A loop glutamate, flanked by other acidic residues and a small hydrophobic patch, marked the site where this antibody Fv met its target, a carrier domain-containing protein. Plausible as they may seem, the structures and binding effects described here were all computed, not measured.

Target sequence: MSEFTQRELADKLRECAGESEGMDVADEAALDTPFIELGYDSLALLQVTGVIKREYGVELSDDAVVEAETPRLLLKMINTNLPDAA

Starting Fv: VH: QVQLVQSGAEVKKPGASVKVSCKASGYEFTKEAINWMRQAPGQGLEWMGWIRAYSGKTTYADKFQGRVTFTLDTSISTAYMELSRLRSDDTAVYYCARLRQLSGRLDYWGQGTLVTVSS VL: DVVMTQSPLSLPVTLGQPASISCRSSQSLAVSEGINILHWYLQKPGQSPQLLIYLASKRASGVPDRFSGSGSGTDFTLKISRVEAEDVGVYYCMQNIHGRGTFGQGTKLEIK

Co-folded model of the target and the binder:
Amino acid sequence: MSEFTQRELADKLRECAGESEGMDVADEAALDTPFIELGYDSLALLQVTGVIKREYGVELSDDAVVEAETPRLLLKMINTNLPDAA
Amino acid sequence: QVQLVQSGAEVKKPGASVKVSCKASGYEFTKEAINWMRQAPGQGLEWMGWIRAYSGKTTYADKFQGRVTFTLDTSISTAYMELSRLRSDDTAVYYCARLRQLSGRLDYWGQGTLVTVSS
Amino acid sequence: DVVMTQSPLSLPVTLGQPASISCRSSQSLAVSEGINILHWYLQKPGQSPQLLIYLASKRASGVPDRFSGSGSGTDFTLKISRVEAEDVGVYYCMQNIHGRGTFGQGTKLEIK
Repeated sequence: MSEFTQRELADKLRECAGESEGMDVADEAALDTPFIELGYDSLALLQVTGVIKREYGVELSDDAVVEAETPRLLLKMINTNLPDAA
Repeated sequence: QVQLVQSGAEVKKPGASVKVSCKASGYEFTKEAINWMRQAPGQGLEWMGWIRAYSGKTTYADKFQGRVTFTLDTSISTAYMELSRLRSDDTAVYYCARLRQLSGRLDYWGQGTLVTVSS
Repeated sequence: DVVMTQSPLSLPVTLGQPASISCRSSQSLAVSEGINILHWYLQKPGQSPQLLIYLASKRASGVPDRFSGSGSGTDFTLKISRVEAEDVGVYYCMQNIHGRGTFGQGTKLEIK
């Protein structure tokens, strides 16, 4: 996988933590909306990123996850830490 | 540089209201929250609640529900706390702090505002 | 409400000696195995509180490494490996795991 997308993040959040509040995480406006405003707390994000770490081989610390207040920040962290494509 | 600057000390009579301001600078105001606490003379810290700067949604401690109101003016990056029907035991230093919502930490605090309630 | 209980409430310490402060919660503060929503603050005399430790074990920016936090679930400890004069003040633990905060009673650290 060469890039983890906003759509994939939205799908994982819905699978693991339920539907977002107010707007779809895949909407462009959601990129800079704090996760709390989208209905996701630190527990939800840690559960989802645990799945992402296992499925995509991403090295991502739990304290980095709780610093990523918006989807844009979390996507940047995930994509920065993706294994190189073979 | 993150900074929270609060309004000056107030002296009030019982039954009055007080409104304390907290002006934030050095970060994107709408992306974080503001938490309010107070500290009576010689006592520990007491949590009052918080306001989400993005949405304006509030959470109040049960003790203050019905007497406290948190508001915002995002155009000047300022949060307000208003406490009504003041009593002498509301005499305290009132603090605002930036709340990092996911971790829950209060990483920058205002200088405090002394509110004295006396007859 | 989550009740936070600190011990001791008064802690006289000789300069250069270690200090340890306990904080217990009435409910688990864990959101994952390695993440507990528990923070420590120091209020030096005449000052606003300052963040010392967050998520039980993470030092805030600028906090010396003689400060360490540990614990999980309901039992937490703040340790100072060698107390210095600047460490005088009141230490508070605080939780906000469900978006509603509570502080411990505070532990006053003094040099004896």

H: and L: mark the binder's heavy and light chains, and residues without a prefix belong to the target. Numbering runs sequentially along each chain.

In the starting model that glutamate, E69, lay beside CDR-H1 and CDR-H3. CDR-H2 covered the stretch from T33 to E37, and the light chain reached L46, D62 and D63. Each candidate was built on and compared with the baseline, the best design up to that point.

## Candidate 1: H:K57→R

Binding-wise, the H:K57→R variant was predicted to be impaired. The CDR-H2 lysine had only grazed E21, and the arginine variant could not be placed reliably. Since the replacement preserved the positive charge, that faint contact did not explain the loss. The lysine stayed.

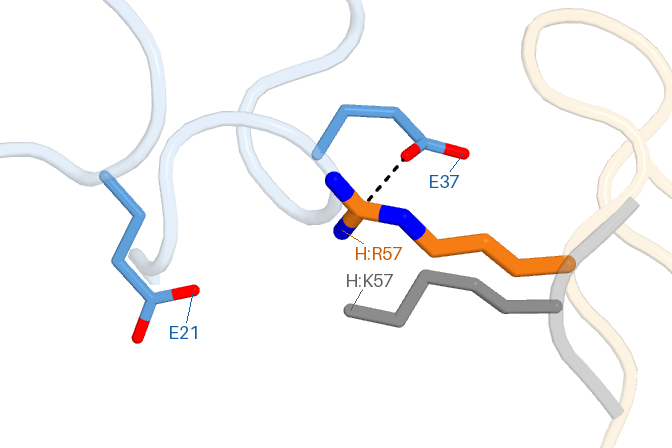
H:K57→R near E21 and E37, with the old side chain in gray, the new one in orange and target residues in blue. Only one of the repeated predictions is pictured each time, with dashes for its possible hydrogen bonds; the text follows the consensus of the predictions, so the two can differ.

## Candidate 2: H:S55→I and H:L102→I

As modelled, H:S55→I with H:L102→I was a large loss for binding. H:S55 had hydrogen-bonded to E37, while H:L102 in CDR-H3 had nestled among I36, D41, L45, V66 and E69. No dependable structure emerged for the pair. Isoleucine lacks serine's hydroxyl and branches closer to the backbone than leucine, so either change could have mattered. Neither was kept.

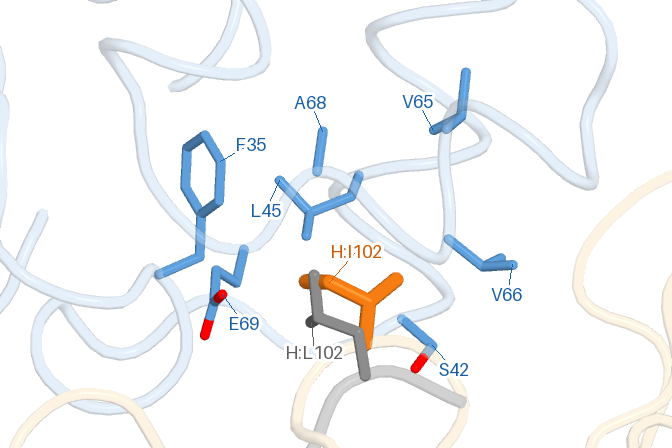
H:L102→I among F35, S42, L45, V66 and E69.

## Candidate 3: H:K31→T and H:E32→Y

With H:K31→T and H:E32→Y made, recognition of the target was expected to improve. In CDR-H1, H:E32 had held a negative charge close to E69, whereas the tyrosine packed against that glutamate. H:T31 gave up the lysine's salt bridge to D32 and only brushed P34, E69 and T70. H:R100 also lost its bridge to E69. Relief of charge repulsion may have outweighed both losses, though neither replacement was tested alone. The pair became the baseline.

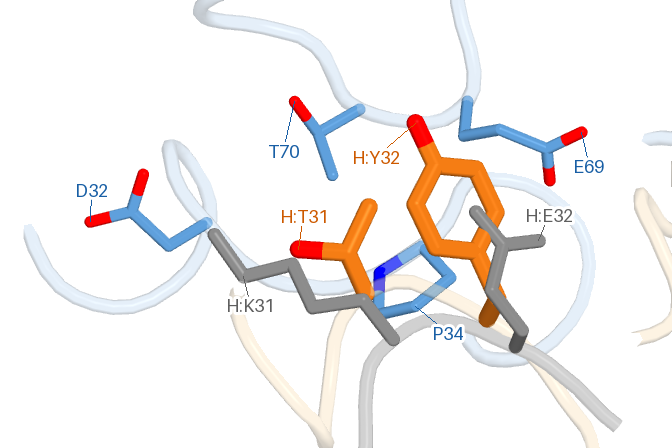
H:K31→T and H:E32→Y beside D32, P34, E69 and T70.

## Candidate 4: H:Y32→N and H:L102→Y

The computed binding call for H:Y32→N with H:L102→Y was a loss. H:N32 exchanged packing on E69 for a hydrogen bond. H:Y102 bonded to the backbone of F35 and I36, but gave up the leucine's contact with V66 and its backbone hydrogen bond to E69. Elsewhere, H:R100 regained its E69 bridge and H:R52 stopped packing against E37. The added polar contacts may not have repaid the disturbed packing, and both replacements were dropped.

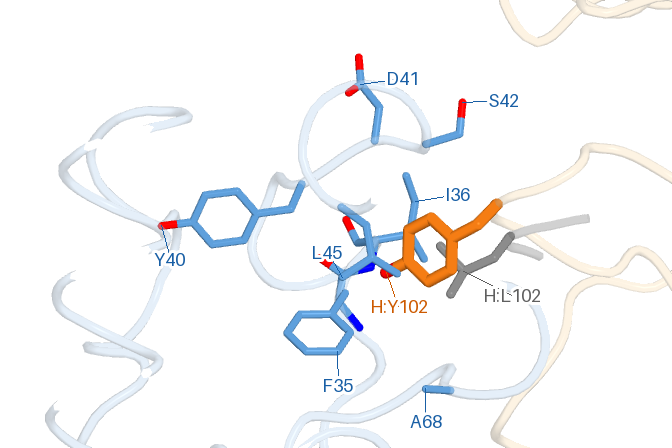
H:L102→Y among F35, I36, D41, S42 and L45.

## Candidate 5: H:R100→D

H:R100→D was worth a look, because it severely impaired predicted binding. This CDR-H3 arginine had formed a salt bridge with E67. The variant had no trustworthy placement, but aspartate would remove that attraction and bring a like charge toward E67 and E69, a likely cause of the loss. The arginine was retained.

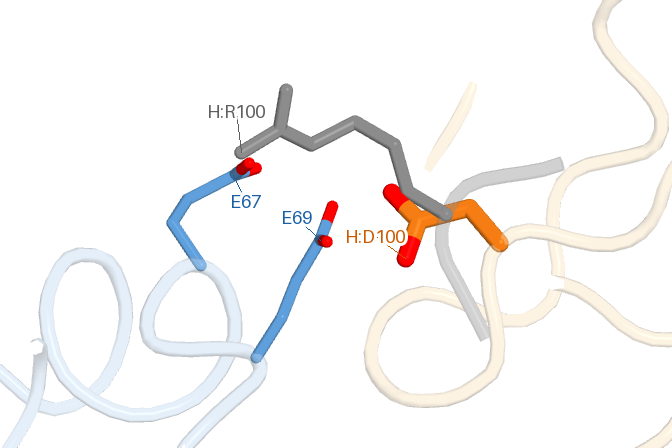
H:R100→D beside E67 and E69.

## Candidate 6: H:S103→R

In terms of modelled binding, the H:S103→R variant was greatly impaired. The serine had made only glancing contact with V66, and the arginine variant could not be positioned with confidence. A positive charge might seem suited to an acidic target, but there was probably too little room for so long a side chain here. The baseline stood.

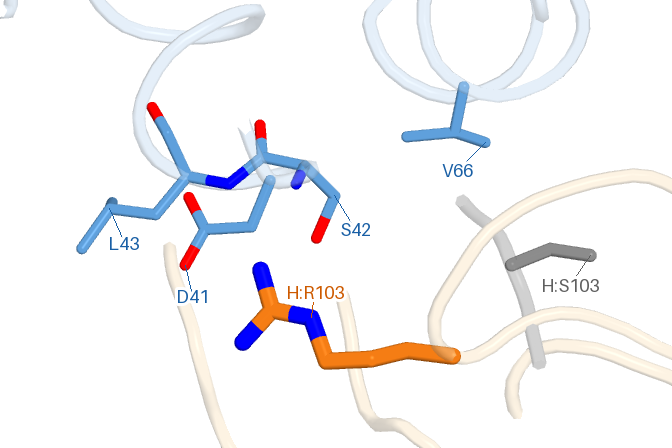
H:S103→R, overlaid on the baseline pose, near D41, S42, L43 and V66.

## Candidate 7: L:E33→Y

Going by the prediction, L:E33→Y was a non-event for binding. Both side chains at this CDR-L1 position merely skimmed D62, suggesting that the glutamate had caused little repulsion. H:R52 gained a salt bridge to E37 without evident benefit, and the replacement was not adopted.

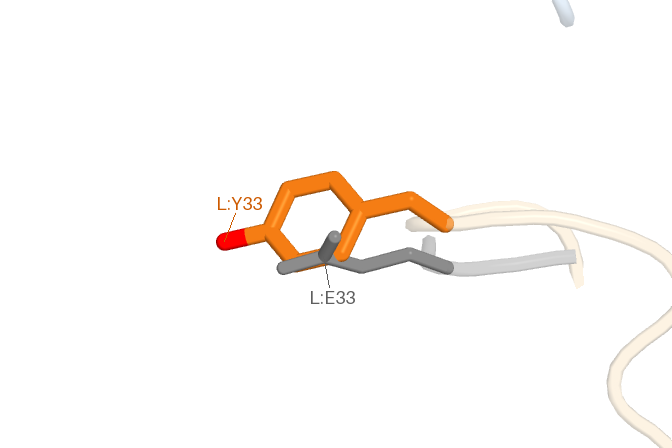
L:E33→Y, with no target residue near enough to be drawn.

## Candidate 8: H:T30→Y

With H:T30→Y in place, recognition was expected to continue essentially unaltered. The threonine had lightly touched P34, and the tyrosine reached D32 and P34 just as faintly. At this edge of the interface, the ring apparently found little to lie against. H:T30 stayed.

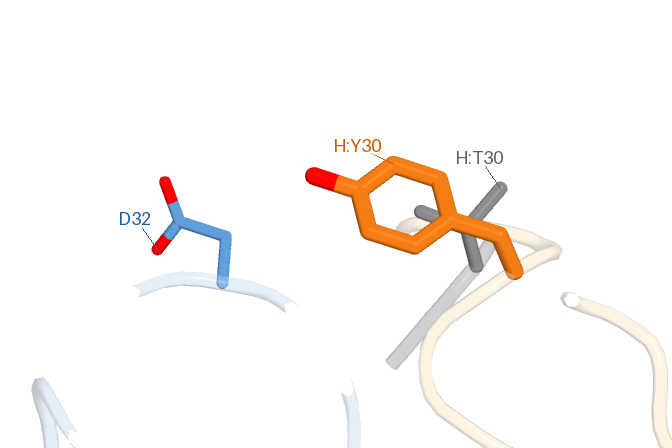
H:T30→Y near D32.

## Candidate 9: H:R52→F and H:L102→T

For H:R52→F with H:L102→T, the predicted binding call was a heavy loss. H:R52 had lain against I36 and E37, and H:L102 against D41, L45, V66 and E69. The variant gave no reliable pose. Phenylalanine removed a positive charge near E37 and threonine reduced the nonpolar surface of CDR-H3, so both were possible causes. The pair was discarded.

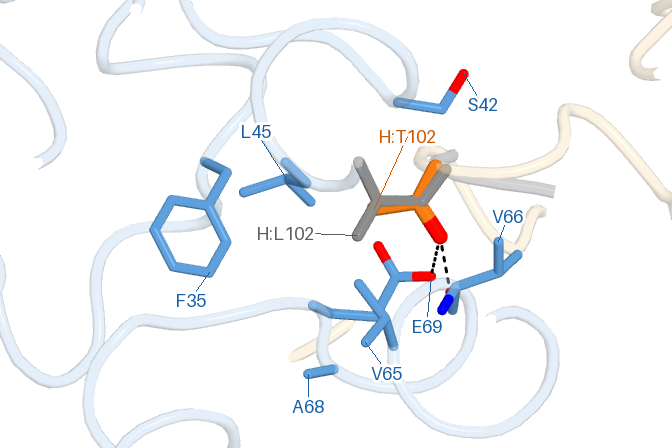
H:L102→T among F35, S42, L45, V66 and E69.

## Candidate 10: H:R52→K and L:V31→W

H:R52→K with L:V31→W merited a look, because it sharply weakened computed binding. Lysine kept the charge but may not have matched arginine's fit over I36 and E37. L:V31 had only brushed S42, L43 and L46, and tryptophan may have crowded that helix. With two changes and no credible structure, the cause remained open. Neither was carried forward.

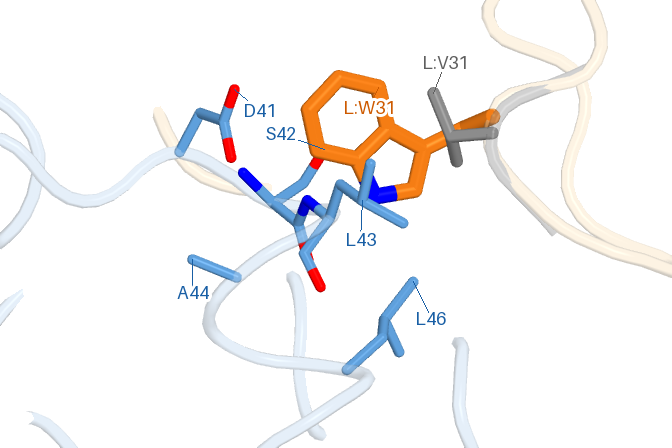
L:V31→W, overlaid on the baseline pose, beside D41, S42, L43 and L46.

## Candidate 11: H:L102→I

Binding-wise, the H:L102→I variant was predicted to be about unchanged. Isoleucine kept the packing on L45, V66 and E69 and the backbone hydrogen bond to E69, while trading D41 for I36 and S42. The patch seemed to accept either aliphatic shape. This pointed to H:S55→I as the likelier problem in candidate 2, although that candidate had a different baseline. Leucine was retained.

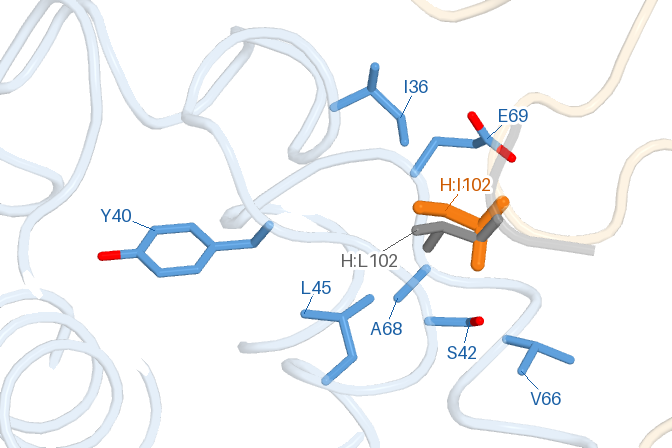
H:L102→I among I36, S42, L45, V66 and E69.

## Candidate 12: H:L102→T

On the computed evidence, H:L102→T was a loss for binding. Threonine hydrogen-bonded to E69 and the V66 backbone but no longer reached D41 or L45. The binder shifted: H:W50 met I36, H:S103 met V66 and H:R100 bridged to E69, while L:I35 and L:K58 lost their packing on D62 and D63, respectively. The small polar side chain probably left the patch underfilled, and it was not kept. The steeper fall in candidate 9 suggested that H:R52→F had done further harm.

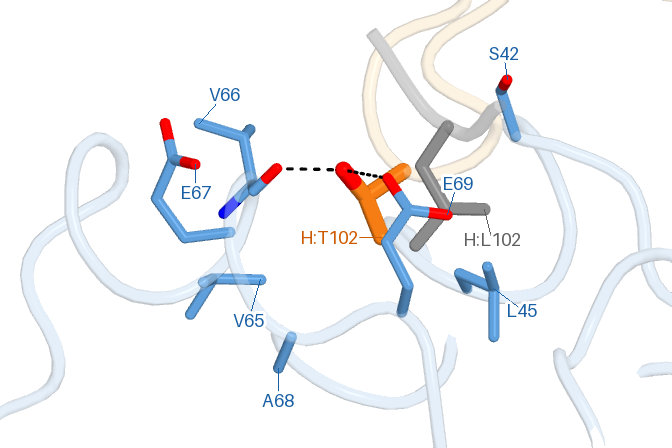
H:L102→T near S42, L45, V66, E67 and E69.

## Candidate 13: H:Y54→H

Once H:Y54→H was made, modelled recognition continued much as before. Histidine lost the hydrogen bond to T33 but still rested on T33, P34 and E37. Ring packing therefore appeared to matter more than that bond. The baseline kept its tyrosine.

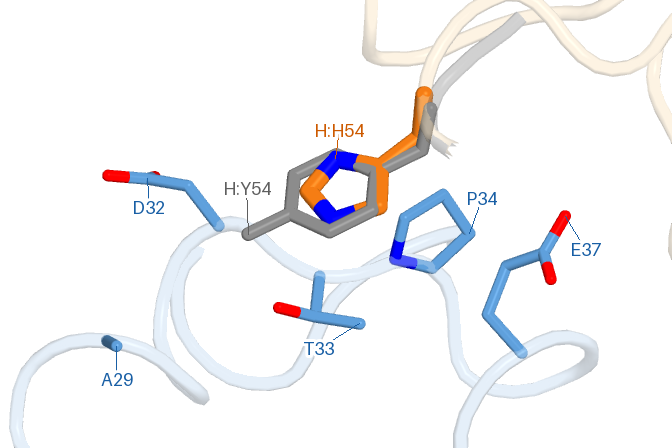
H:Y54→H beside T33, P34 and E37.

## Candidate 14: H:L102→K and L:S32→G

The binding call for H:L102→K with L:S32→G was a large predicted loss. The leucine had covered L45 and V66, while L:S32 had scarcely reached L46 and D62. The variant's placement was uncertain. Burying a charge in a hydrophobic patch is usually costly, and glycine could have loosened CDR-L1, but the two effects could not be separated. Both replacements were dropped.

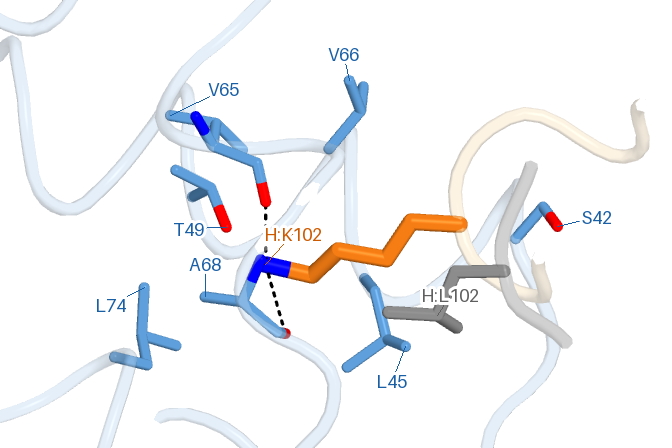
H:L102→K among S42, L45, V65, V66 and A68.

## Candidate 15: L:I35→L

L:I35→L deserved a look, because it improved predicted binding. Both isomers packed against D62 and D63, but with leucine present, nearby L:S32 gained a hydrogen bond to D62. Moving the branch point away from the backbone may have let CDR-L1 settle better against this helix. The candidate became the baseline.

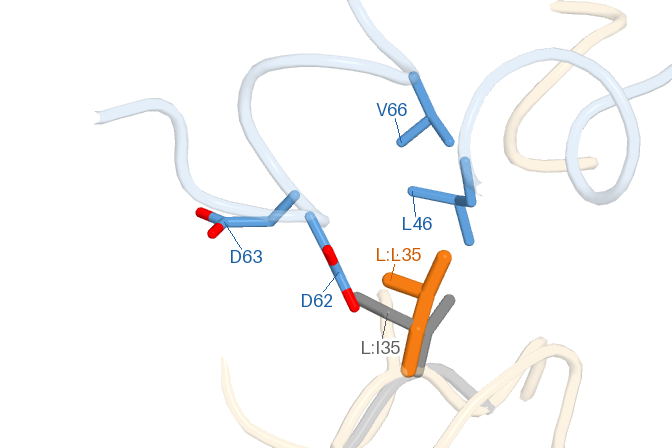
L:I35→L beside L46, D62, D63 and V66.

## Candidate 16: L:G34→S

As for computed binding, the L:G34→S variant was improved. Glycine had made no lasting contact with the target, whereas serine hydrogen-bonded to D62. A small donor suits a carboxylate, and this bond seemingly outweighed a loss of packing between H:L102 and I36. The replacement was kept.

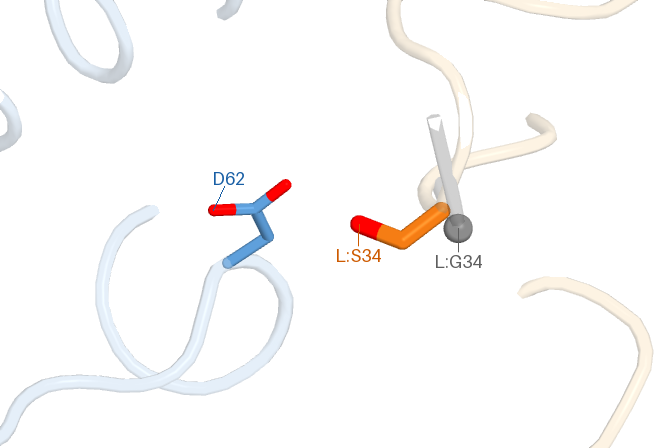
L:G34→S beside D62.

## The resulting design

Candidate 16 was the best overall, carrying H:K31→T, H:E32→Y, L:G34→S and L:I35→L. It was predicted to bind far better than the starting Fv, and its interface was modelled with confidence.

Final Fv: VH: QVQLVQSGAEVKKPGASVKVSCKASGYEFTTYAINWMRQAPGQGLEWMGWIRAYSGKTTYADKFQGRVTFTLDTSISTAYMELSRLRSDDTAVYYCARLRQLSGRLDYWGQGTLVTVSS VL: DVVMTQSPLSLPVTLGQPASISCRSSQSLAVSESLNILHWYLQKPGQSPQLLIYLASKRASGVPDRFSGSGSGTDFTLKISRVEAEDVGVYYCMQNIHGRGTFGQGTKLEIK

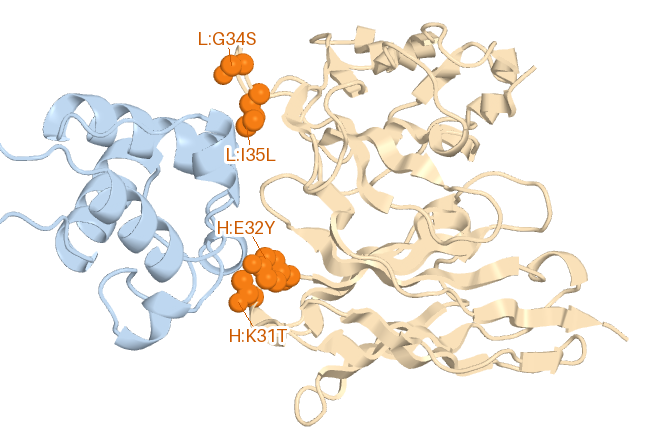
The whole final complex, with the target in pale blue, the binder in pale orange and side chains that differ from the start as orange spheres.

## What the target wanted

The predictions favored a medium-sized aliphatic side chain, leucine or isoleucine, at H:102, covering L45 and V66 while its backbone bonded to E69. Beside it, H:R100 and the untested H:R105 paired with E67, and the neutral combination of H:T31 and H:Y32 packed against E69. In CDR-H2, the preferred arrangement was arginine at H:52 across I36 and E37, a ring at H:54 over T33 and P34, and serine at H:55 bonding to E37.

On the light chain, the models favored leucine at L:35 against L46, D62, D63 and V66, with small hydrogen-bond donors at L:32 and L:34 facing D62. L:K58, never varied, bridged to D63.

The predictions argued against acidic side chains near E67 and E69, a small polar residue at H:102, and arginine at H:57 or H:103. Tyrosine or lysine at H:102 and tryptophan at L:31 were also suspect, though each was tried only in a pair. Even on this acidic surface, added positive charge did not help where it was tried, and the favored changes were neutral side chains that fitted their surroundings.